User: The target is the bacterial enamine deaminase RidA: MPVIKHNPKELFPQYRCYSHAMEIRGDSRMLVISGLNGYLADGKTMPESFEEQAEVIWTHIQTLLRSAGMDLHNLVSVRTYLADPSYDEANVRTRVKVLGTHEPTLTVVCCRLLDPKWKLEVEAVAAT

The starting antibody Fv is: VH: EVQLVQSGAEVKKPGASVKVSCKASGYISVIAPFYWVRQAPGQGLEWIGEINPLLLAANFNEKFKSRATLTVDTSTSTAYLELSSLRSEDTAVYYCARGYFMSYWGQGTLVTVSS VL: DIQMTQSPSSLSASVGDRVTITCKASQNVYSLVAWFQQKPGKAPKGLIRSASILESGVPSRFSGSGSGTDFTLTISSLQPEDFATYYCQQGFGSSATFGQGTKVEIK

Folding the sequences together gives this model.
């Protein structure tokens, strides 16, 4: 396996489904995914709700993974930028439904996104 | 738990169209398309196409591209396959499937095309 | 279109035998191959995803291997319930084509 989880007991325990670190070894293929917003394939239409925007983003991530010969278990890093802290509960529900038992490294923060209609943005890295 | 329930058997004449439904219940994954696969009597599995339920984008096996239409009603979590200009060779069991690697399958819908 | 060529088309085996089924893709599909089992009158059942990952509830006597264009399904010790037809399926890019199937029959 080219990707190894590192969760030393000396660190604090995870309170959500994630890994503290993932090591990518020597001859791995990496896919670096740009920050995605909840635009449909036309690049113009965006669902209004947080849940729909998040679901669109994860669909795009899966499409990108599939185009690179990867799938969701190859994700090593997921970074989520929320427009408001109140979205975090829905963010976690969506991510858990998508990833199941897979535990990539995670960052979730709030910040002002470039467009007021954007409720989140997600970037990711995958490796195999 | 995901369940896929398909519409009942159909008998059609050549030249007609058929519309098969597939209702998903339980967890609805937005990252996995609905797949459509058929199996003629005594034959193997044949991929027809797939549709992403959120983006409503479809991909088709070239063999079916001109005759197949895939749609999804997200309000009822129901996918539809419509196959037009039916021929006797279209007699088959039509399956819907879902999941990243088609992990969930419907029970199948027998479509018989005969004169 | 990506073609999946499966071999053999059929085989006869006895309970306890090691069974090997192969599948060759017409182009690189990385590890995006699944294996299915189908019994008469039933919907297919997923066995293996991503070339080598067992689906939940699948006995450990089933294993998958390969990457790129060449893939193998192995049953280490055939059981009476394993007499069925087996299909490989690639899921790379925007298509999901199947191999022709391999019927495993009792000898």
């Amino acid at each position: 396996m080219p990707v190894i989880k590192h969760n030393p007991k000396e660190l604090f325990p995870q309170y959500r489904c994630y890994s503290h670190a993932m090591e990518i070894r020597g001859d791995s293929r990496m896919l670096v995914i740009s920050g995605l917003n909840g635009y449909l394939a036309d690049g113009k239409t965006m669902p209004e709700s947080f849940e729909e925007q998040a679901e669109v983003i994860w669909t795009h991530i899966q499409t990108l993974l599939r185009s690179a010969g990867m799938d969701l278990h190859n994700l090593v890093s997921v970074r989520t930028y929320l427009a408001d802290p109140s979205y975090d509960e829905a963010n976690v529900r969506t991510r858990v439904k998508v990833l199941g038992t897979h535990e990539p490294t995670l960052t979730v923060v709030c910040c002002r996104l470039l467009d007021p209609k954007w409720k989140l943005e997600v970037e990711a890295v995958a490796a195999t | 738990e995901v369940q896929l329930v398909q519409s009942g058997a159909e008998v059609k004449k050549p030249g007609a169209s058929v519309k098969v439904s597939c209702k998903a219940s339980g967890y609805i994954s937005v990252i996995a398309p609905f797949y459509w696969v058929r199996q003629a009597p005594g034959q193997g599995l044949e991929w027809i196409g797939e549709i992403n339920p959120l983006l409503l984008a479809a991909n088709f096996n070239e063999k079916f591209k001109s005759r197949a239409t895939l749609t999804v009603d997200t309000s009822t979590s129901t996918a539809y396959l419509e196959l037009s200009s039916l021929r006797s060779e279209d007699t088959a069991v039509y399956y819907c499937a879902r999941g990243y690697f088609m992990s969930y399958w419907g029970q199948g819908t027998l479509v018989t095309v005969s004169s | 279109d990506i073609q999946m060529t499966q071999s053999p088309s059929s085989l006869s085996a006895s309970v306890g035998d090691r069974v090997t089924i192969t599948c060759k893709a017409s182009q690189n599909v990385y590890s995006l191959v699944a294996w299915f089992q189908q019994k008469p009158g039933k919907a297919p059942k997923g066995l293996i995803r991503s070339a080598s990952i067992l689906e939940s509830g699948v006995p450990s006597r089933f294993s998958g291997s390969g990457s790129g264009t060449d893939f193998t399904l192995t049953i280490s010790s055939l059981q009476p319930e394993d007499f069925a037809t087996y299909y490989c399926q690639q899921g790379f890019g925007s298509s999901a084509t199947f191999g022709q199937g391999t019927k495993v029959e009792i000898k």

Advisor: All structures and binding effects here are a prediction model's plausible guesses, not measurements.

User: Numbering each chain sequentially, with H: for heavy, L: for light and target residues unprefixed, what do H:L55T, L:Y30I and L:F92V do?

Advisor: H:L55 rests against L40, T59 and H60, L:Y30 against R29 and G69, and L:F92 against G69. The modelled interface deteriorates sharply, leaving no reliable pose. Shrinking three contacting side chains may remove too much packing. The start remains the working design.

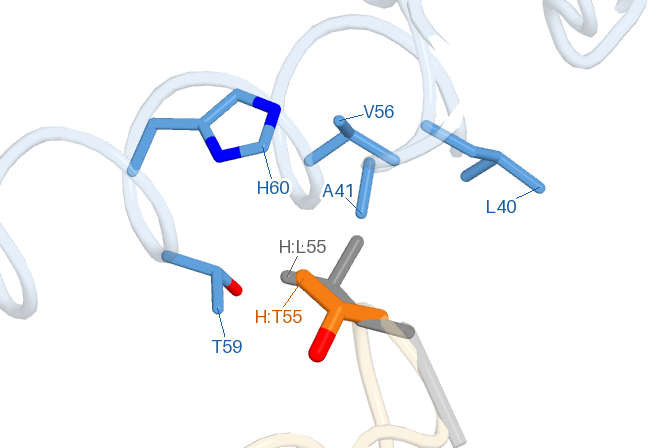
H:L55T overlaid on the earlier pose near L40, T59 and H60, with the old side chain gray, the new orange and the target blue. Throughout, dashed lines are the polar contacts of just the one model drawn; only those that persist from model to model count as bonds in the text.

User: What about H:I31F, H:Y100T and H:F101N?

Advisor: H:I31 contacts W58, Q62, L72 and V98, H:Y100 meets Q62 and D71, and H:F101 grazes D71. The modelled interface holds level, so nothing is kept. H:F31 lies against L40, E55 and V56, perhaps offsetting the contact lost at the other two positions.

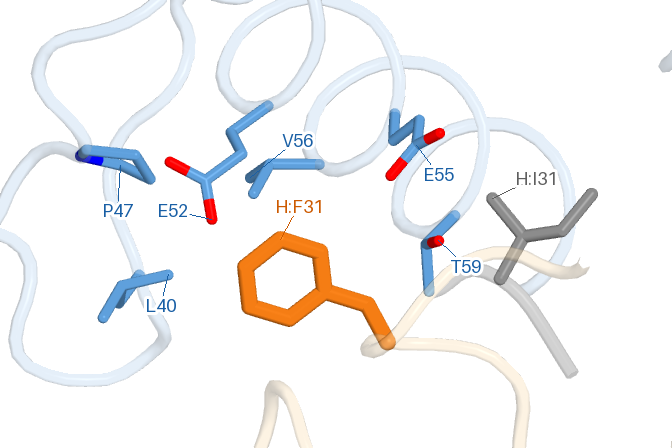
H:I31F near L40, E55 and V56, with the old binder overlaid on the new pose.

User: And L:I53N with L:G91D?

Advisor: L:I53 touches H73, and the L:G91 backbone hydrogen-bonds to R66. The modelled interface is about the same, and the working design stays. L:D91 adds a salt bridge to R66 while L:N53 loses H73, changes that may cancel.

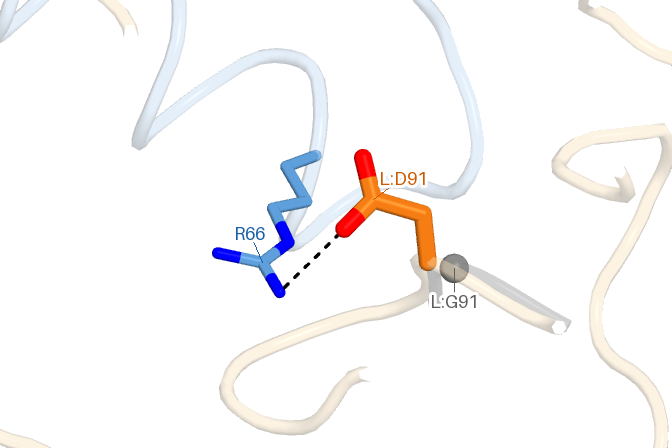
L:G91D beside R66.

User: How do H:L54T and L:G91N fare?

Advisor: H:L54 sits against E55 and V56, and L:G91 has its backbone bond to R66. The modelled interface improves, making this candidate the working design. H:T54 keeps both neighbors, and L:N91 adds a side-chain hydrogen bond to R66. Either that bond or a more polar residue beside E55 could explain the gain.

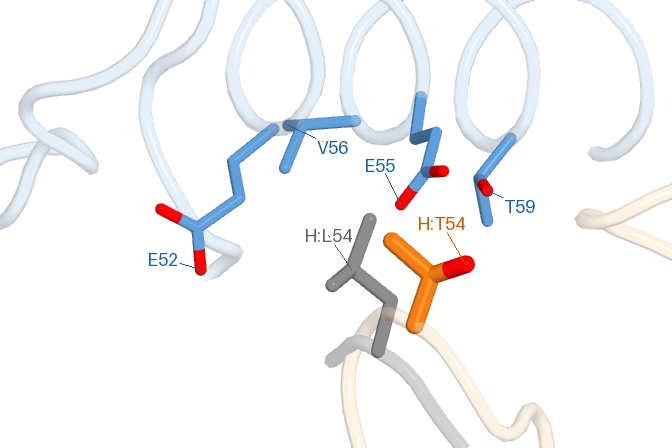
H:L54T beside E55 and V56.

User: What happens with H:Y100L, L:Y30K and L:N91H?

Advisor: H:Y100 contacts Q62 and D71 and hydrogen-bonds to the M70 backbone. L:Y30 touches R29, A68 and G69, and L:N91 bonds to R66. The modelled interface deteriorates greatly, and the candidate is dropped. No dependable pose emerges, though lysine near R29 may be repelled.

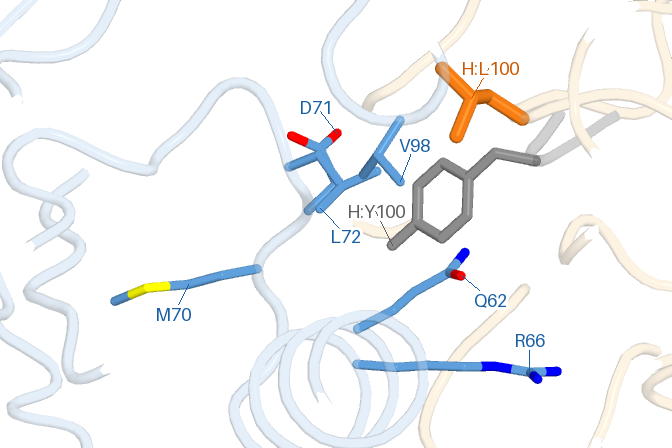
H:Y100L overlaid on the earlier pose near Q62, M70 and D71.

User: And H:Y100L with H:T54V, H:A57V and L:N91S?

Advisor: H:Y100 and L:N91 start as just described, H:T54 touches E55 and V56, and H:A57 has no lasting contact. Little changes in the modelled interface, so the working design stands. H:V54 keeps its neighbors, H:V57 stays free, H:L100 meets Q62 and L72, and L:S91 retains only the backbone bond. H:Y100L alone therefore seems unlikely to explain the previous loss.

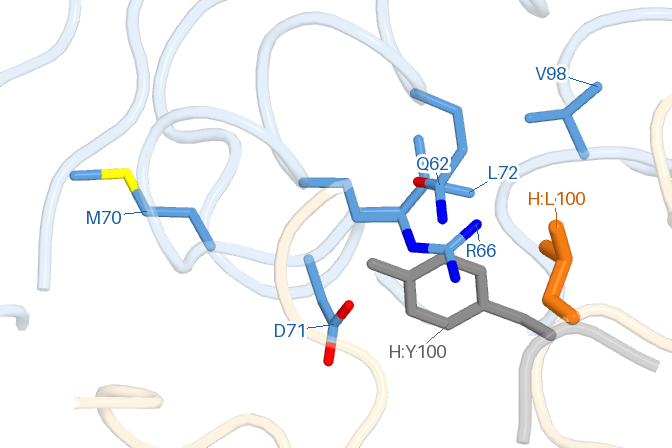
H:Y100L among Q62, D71 and L72.

User: What about H:I31G, L:L32W and L:R49H?

Advisor: H:I31 lies against W58, Q62 and V98, and L:L32 against R66, G69 and M70, while framework residue L:R49 brushes H73. The modelled interface deteriorates severely, so none is adopted. With no trustworthy pose, lost packing from glycine and crowding from tryptophan are only possibilities.

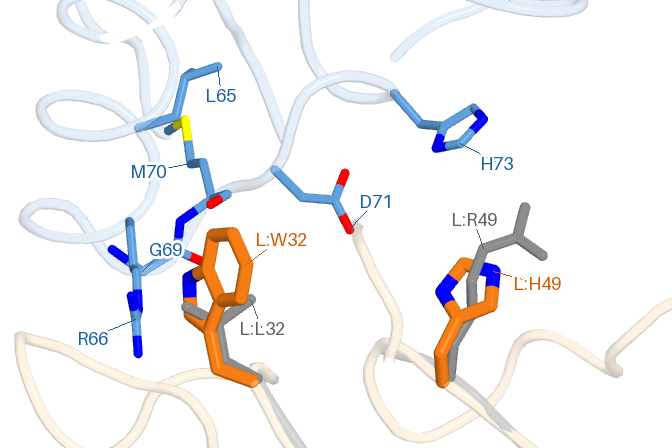
L:L32W and L:R49H overlaid on the earlier pose near R66, M70 and H73.

User: And H:I31L, L:S31Q and L:L32R?

Advisor: H:I31 and L:L32 have those same contacts, and L:S31 grazes G69. The modelled interface improves, and all three enter the working design. The pose shifts: H:S29 hydrogen-bonds to E55, and H:T54 pairs backbones with A41. H:L31 lightly meets E52 and V56, while L:Q31 skims G69, H73, N74 and T128. L:R32 forms a salt bridge with D71 and bonds to the M70 backbone, which plausibly outweighs its closeness to the positive R66.

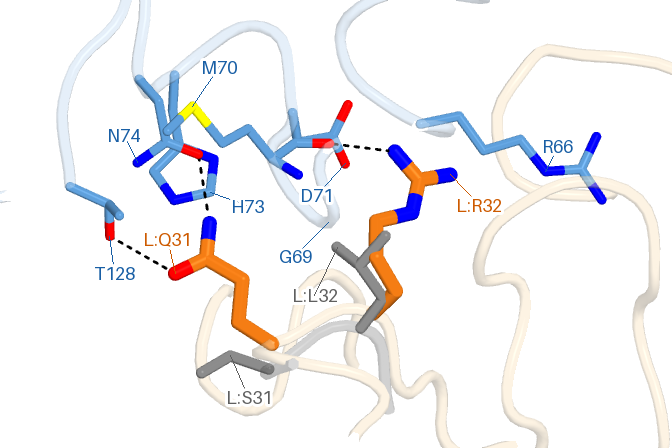
L:L32R and L:S31Q near R66, M70, D71 and N74.

User: What do H:L31R and H:Y100T do?

Advisor: H:L31 just reaches E52 and V56, and H:Y100 leans on Q62. The modelled interface deteriorates steeply, with no settled pose, and both are discarded. H:Y100T is tolerated in an earlier combination, so suspicion falls on the arginine, though the shifted pose may depend more on tyrosine.

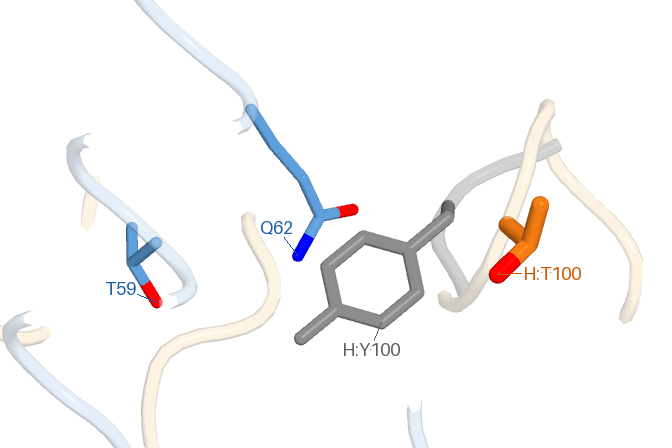
H:Y100T overlaid on the earlier pose near T59 and Q62.

User: How about L:Q31S with L:S95D?

Advisor: L:Q31 has its faint contacts around N74, and the L:S95 backbone bonds to R66. The modelled interface deteriorates, so neither is kept. L:S31 only brushes G69, L:D95 loses steady contact, and L:G93 loses its bond to the R66 backbone. A looser predicted hold on R66 may contribute, despite the added negative charge.

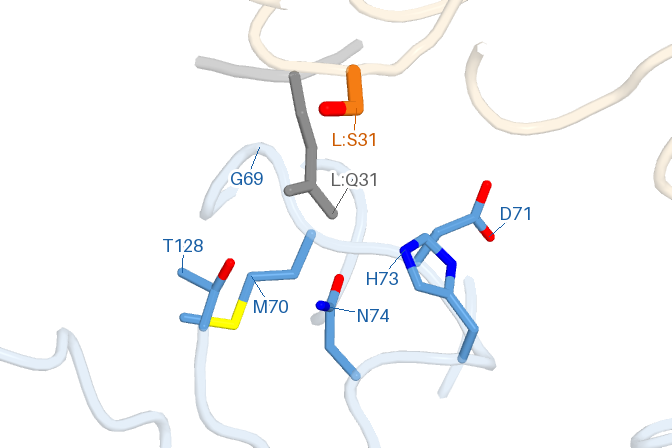
L:Q31S near G69, H73 and N74.

User: What do L:Y30N, L:S50R and L:S95G do?

Advisor: L:Y30 contacts R29 and G69, L:S50 bonds to D71, and the L:S95 backbone bonds to R66. The modelled interface deteriorates drastically, with no reliable pose, and none is kept. Lost tyrosine packing or arginine crowding near D71 could be responsible.

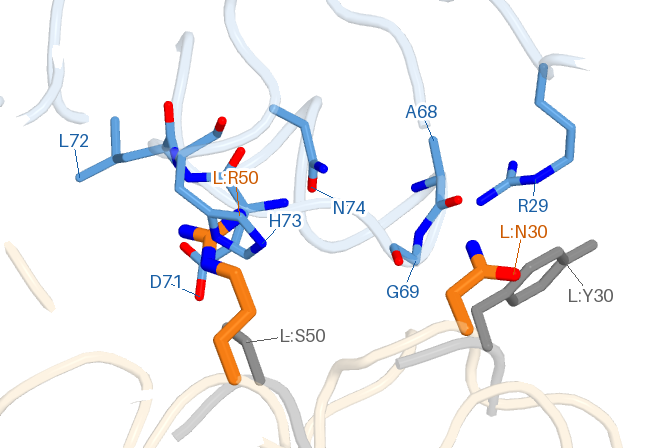
L:Y30N and L:S50R overlaid on the earlier pose near R29, G69 and D71.

User: And H:I28T, H:V30I, L:I53Y and L:G93N?

Advisor: H:I28 has no stable contact, H:V30 grazes E55, L:I53 touches H73, and the L:G93 backbone bonds to R66. The modelled interface improves, and the working design takes all four mutations. H:T28 stays free, H:I30 grazes E52, and L:Y53 and L:N93 keep the earlier partners. Such similar contacts do not explain the gain.

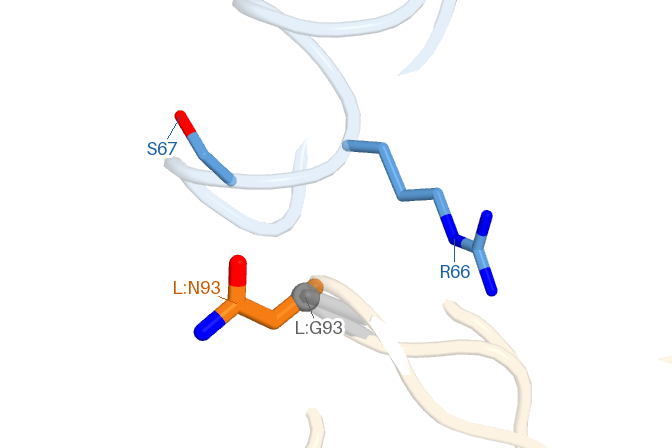
L:G93N beside R66 and S67.

User: What about H:L31F and H:L55M?

Advisor: H:L31 skims P47, E52, E55 and V56, while H:L55 contacts A41 and T63. The modelled interface is essentially unchanged, and neither carries forward. H:F31 sits more snugly against those neighbors and L40, but H:M55 loses T63 and H:L56 loses L40 and D42, probably an even trade.

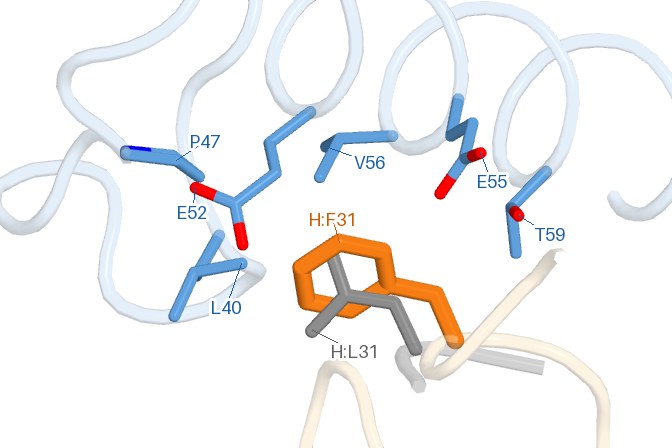
H:L31F among L40, P47, E55 and V56.

User: And H:T54I, H:Y100D, L:R32L and L:N93G?

Advisor: H:T54 bonds to A41 and touches V56 and T59. H:Y100 meets Q62 and L72 and bonds to D71, L:R32 engages R66, G69, M70 and D71, and L:N93 bonds to R66. The modelled interface deteriorates markedly, and the candidate is set aside. H:I54 keeps only V56, H:D100 scarcely reaches Q62, and L:L32 loses the polar bonds, while L:G93 still holds R66. Removing two partners of D71 and adding an acid nearby is a likely cause.

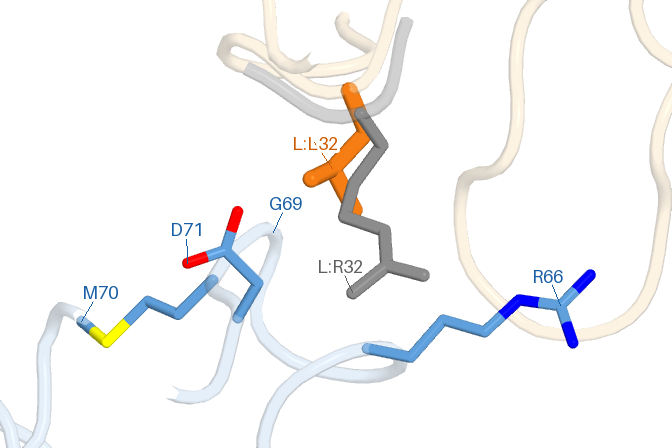
L:R32L beside R66, M70 and D71.

User: Which candidate is best overall?

Advisor: The one that adds H:I28T, H:V30I, L:I53Y and L:G93N to H:L54T, L:G91N, H:I31L, L:S31Q and L:L32R. Its modelled interface is far better than the start's, though only moderately certain.

Its sequence is: VH: EVQLVQSGAEVKKPGASVKVSCKASGYTSILAPFYWVRQAPGQGLEWIGEINPTLLAANFNEKFKSRATLTVDTSTSTAYLELSSLRSEDTAVYYCARGYFMSYWGQGTLVTVSS VL: DIQMTQSPSSLSASVGDRVTITCKASQNVYQRVAWFQQKPGKAPKGLIRSASYLESGVPSRFSGSGSGTDFTLTISSLQPEDFATYYCQQNFNSSATFGQGTKVEIK

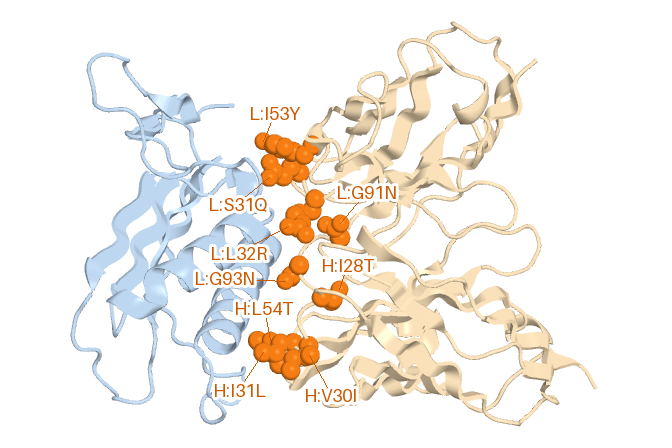
The final complex, with the target pale blue, the binder pale orange and mutated side chains as orange spheres.

User: What does this target want from a binder?

Advisor: The predictions favor surrounding R66 with the acidic H:E50 and the backbones of L:N91, L:N93 and L:S95, and meeting D71 with the positive L:R32 and the hydroxyls of L:S50 and H:Y100. They also favor aromatics at L:Y30, L:F92 and L:Y53 against G69 and H73, and H:T54 with the nonpolar H:L55 and H:L56 along the L40 to D42 loop.

They disfavor candidates that replace L:Y30 or L:S95, put glycine or arginine at H:31, place tryptophan at L:32, or strip D71 of partners. Because these mutations all come in combinations, each individual effect remains an inference.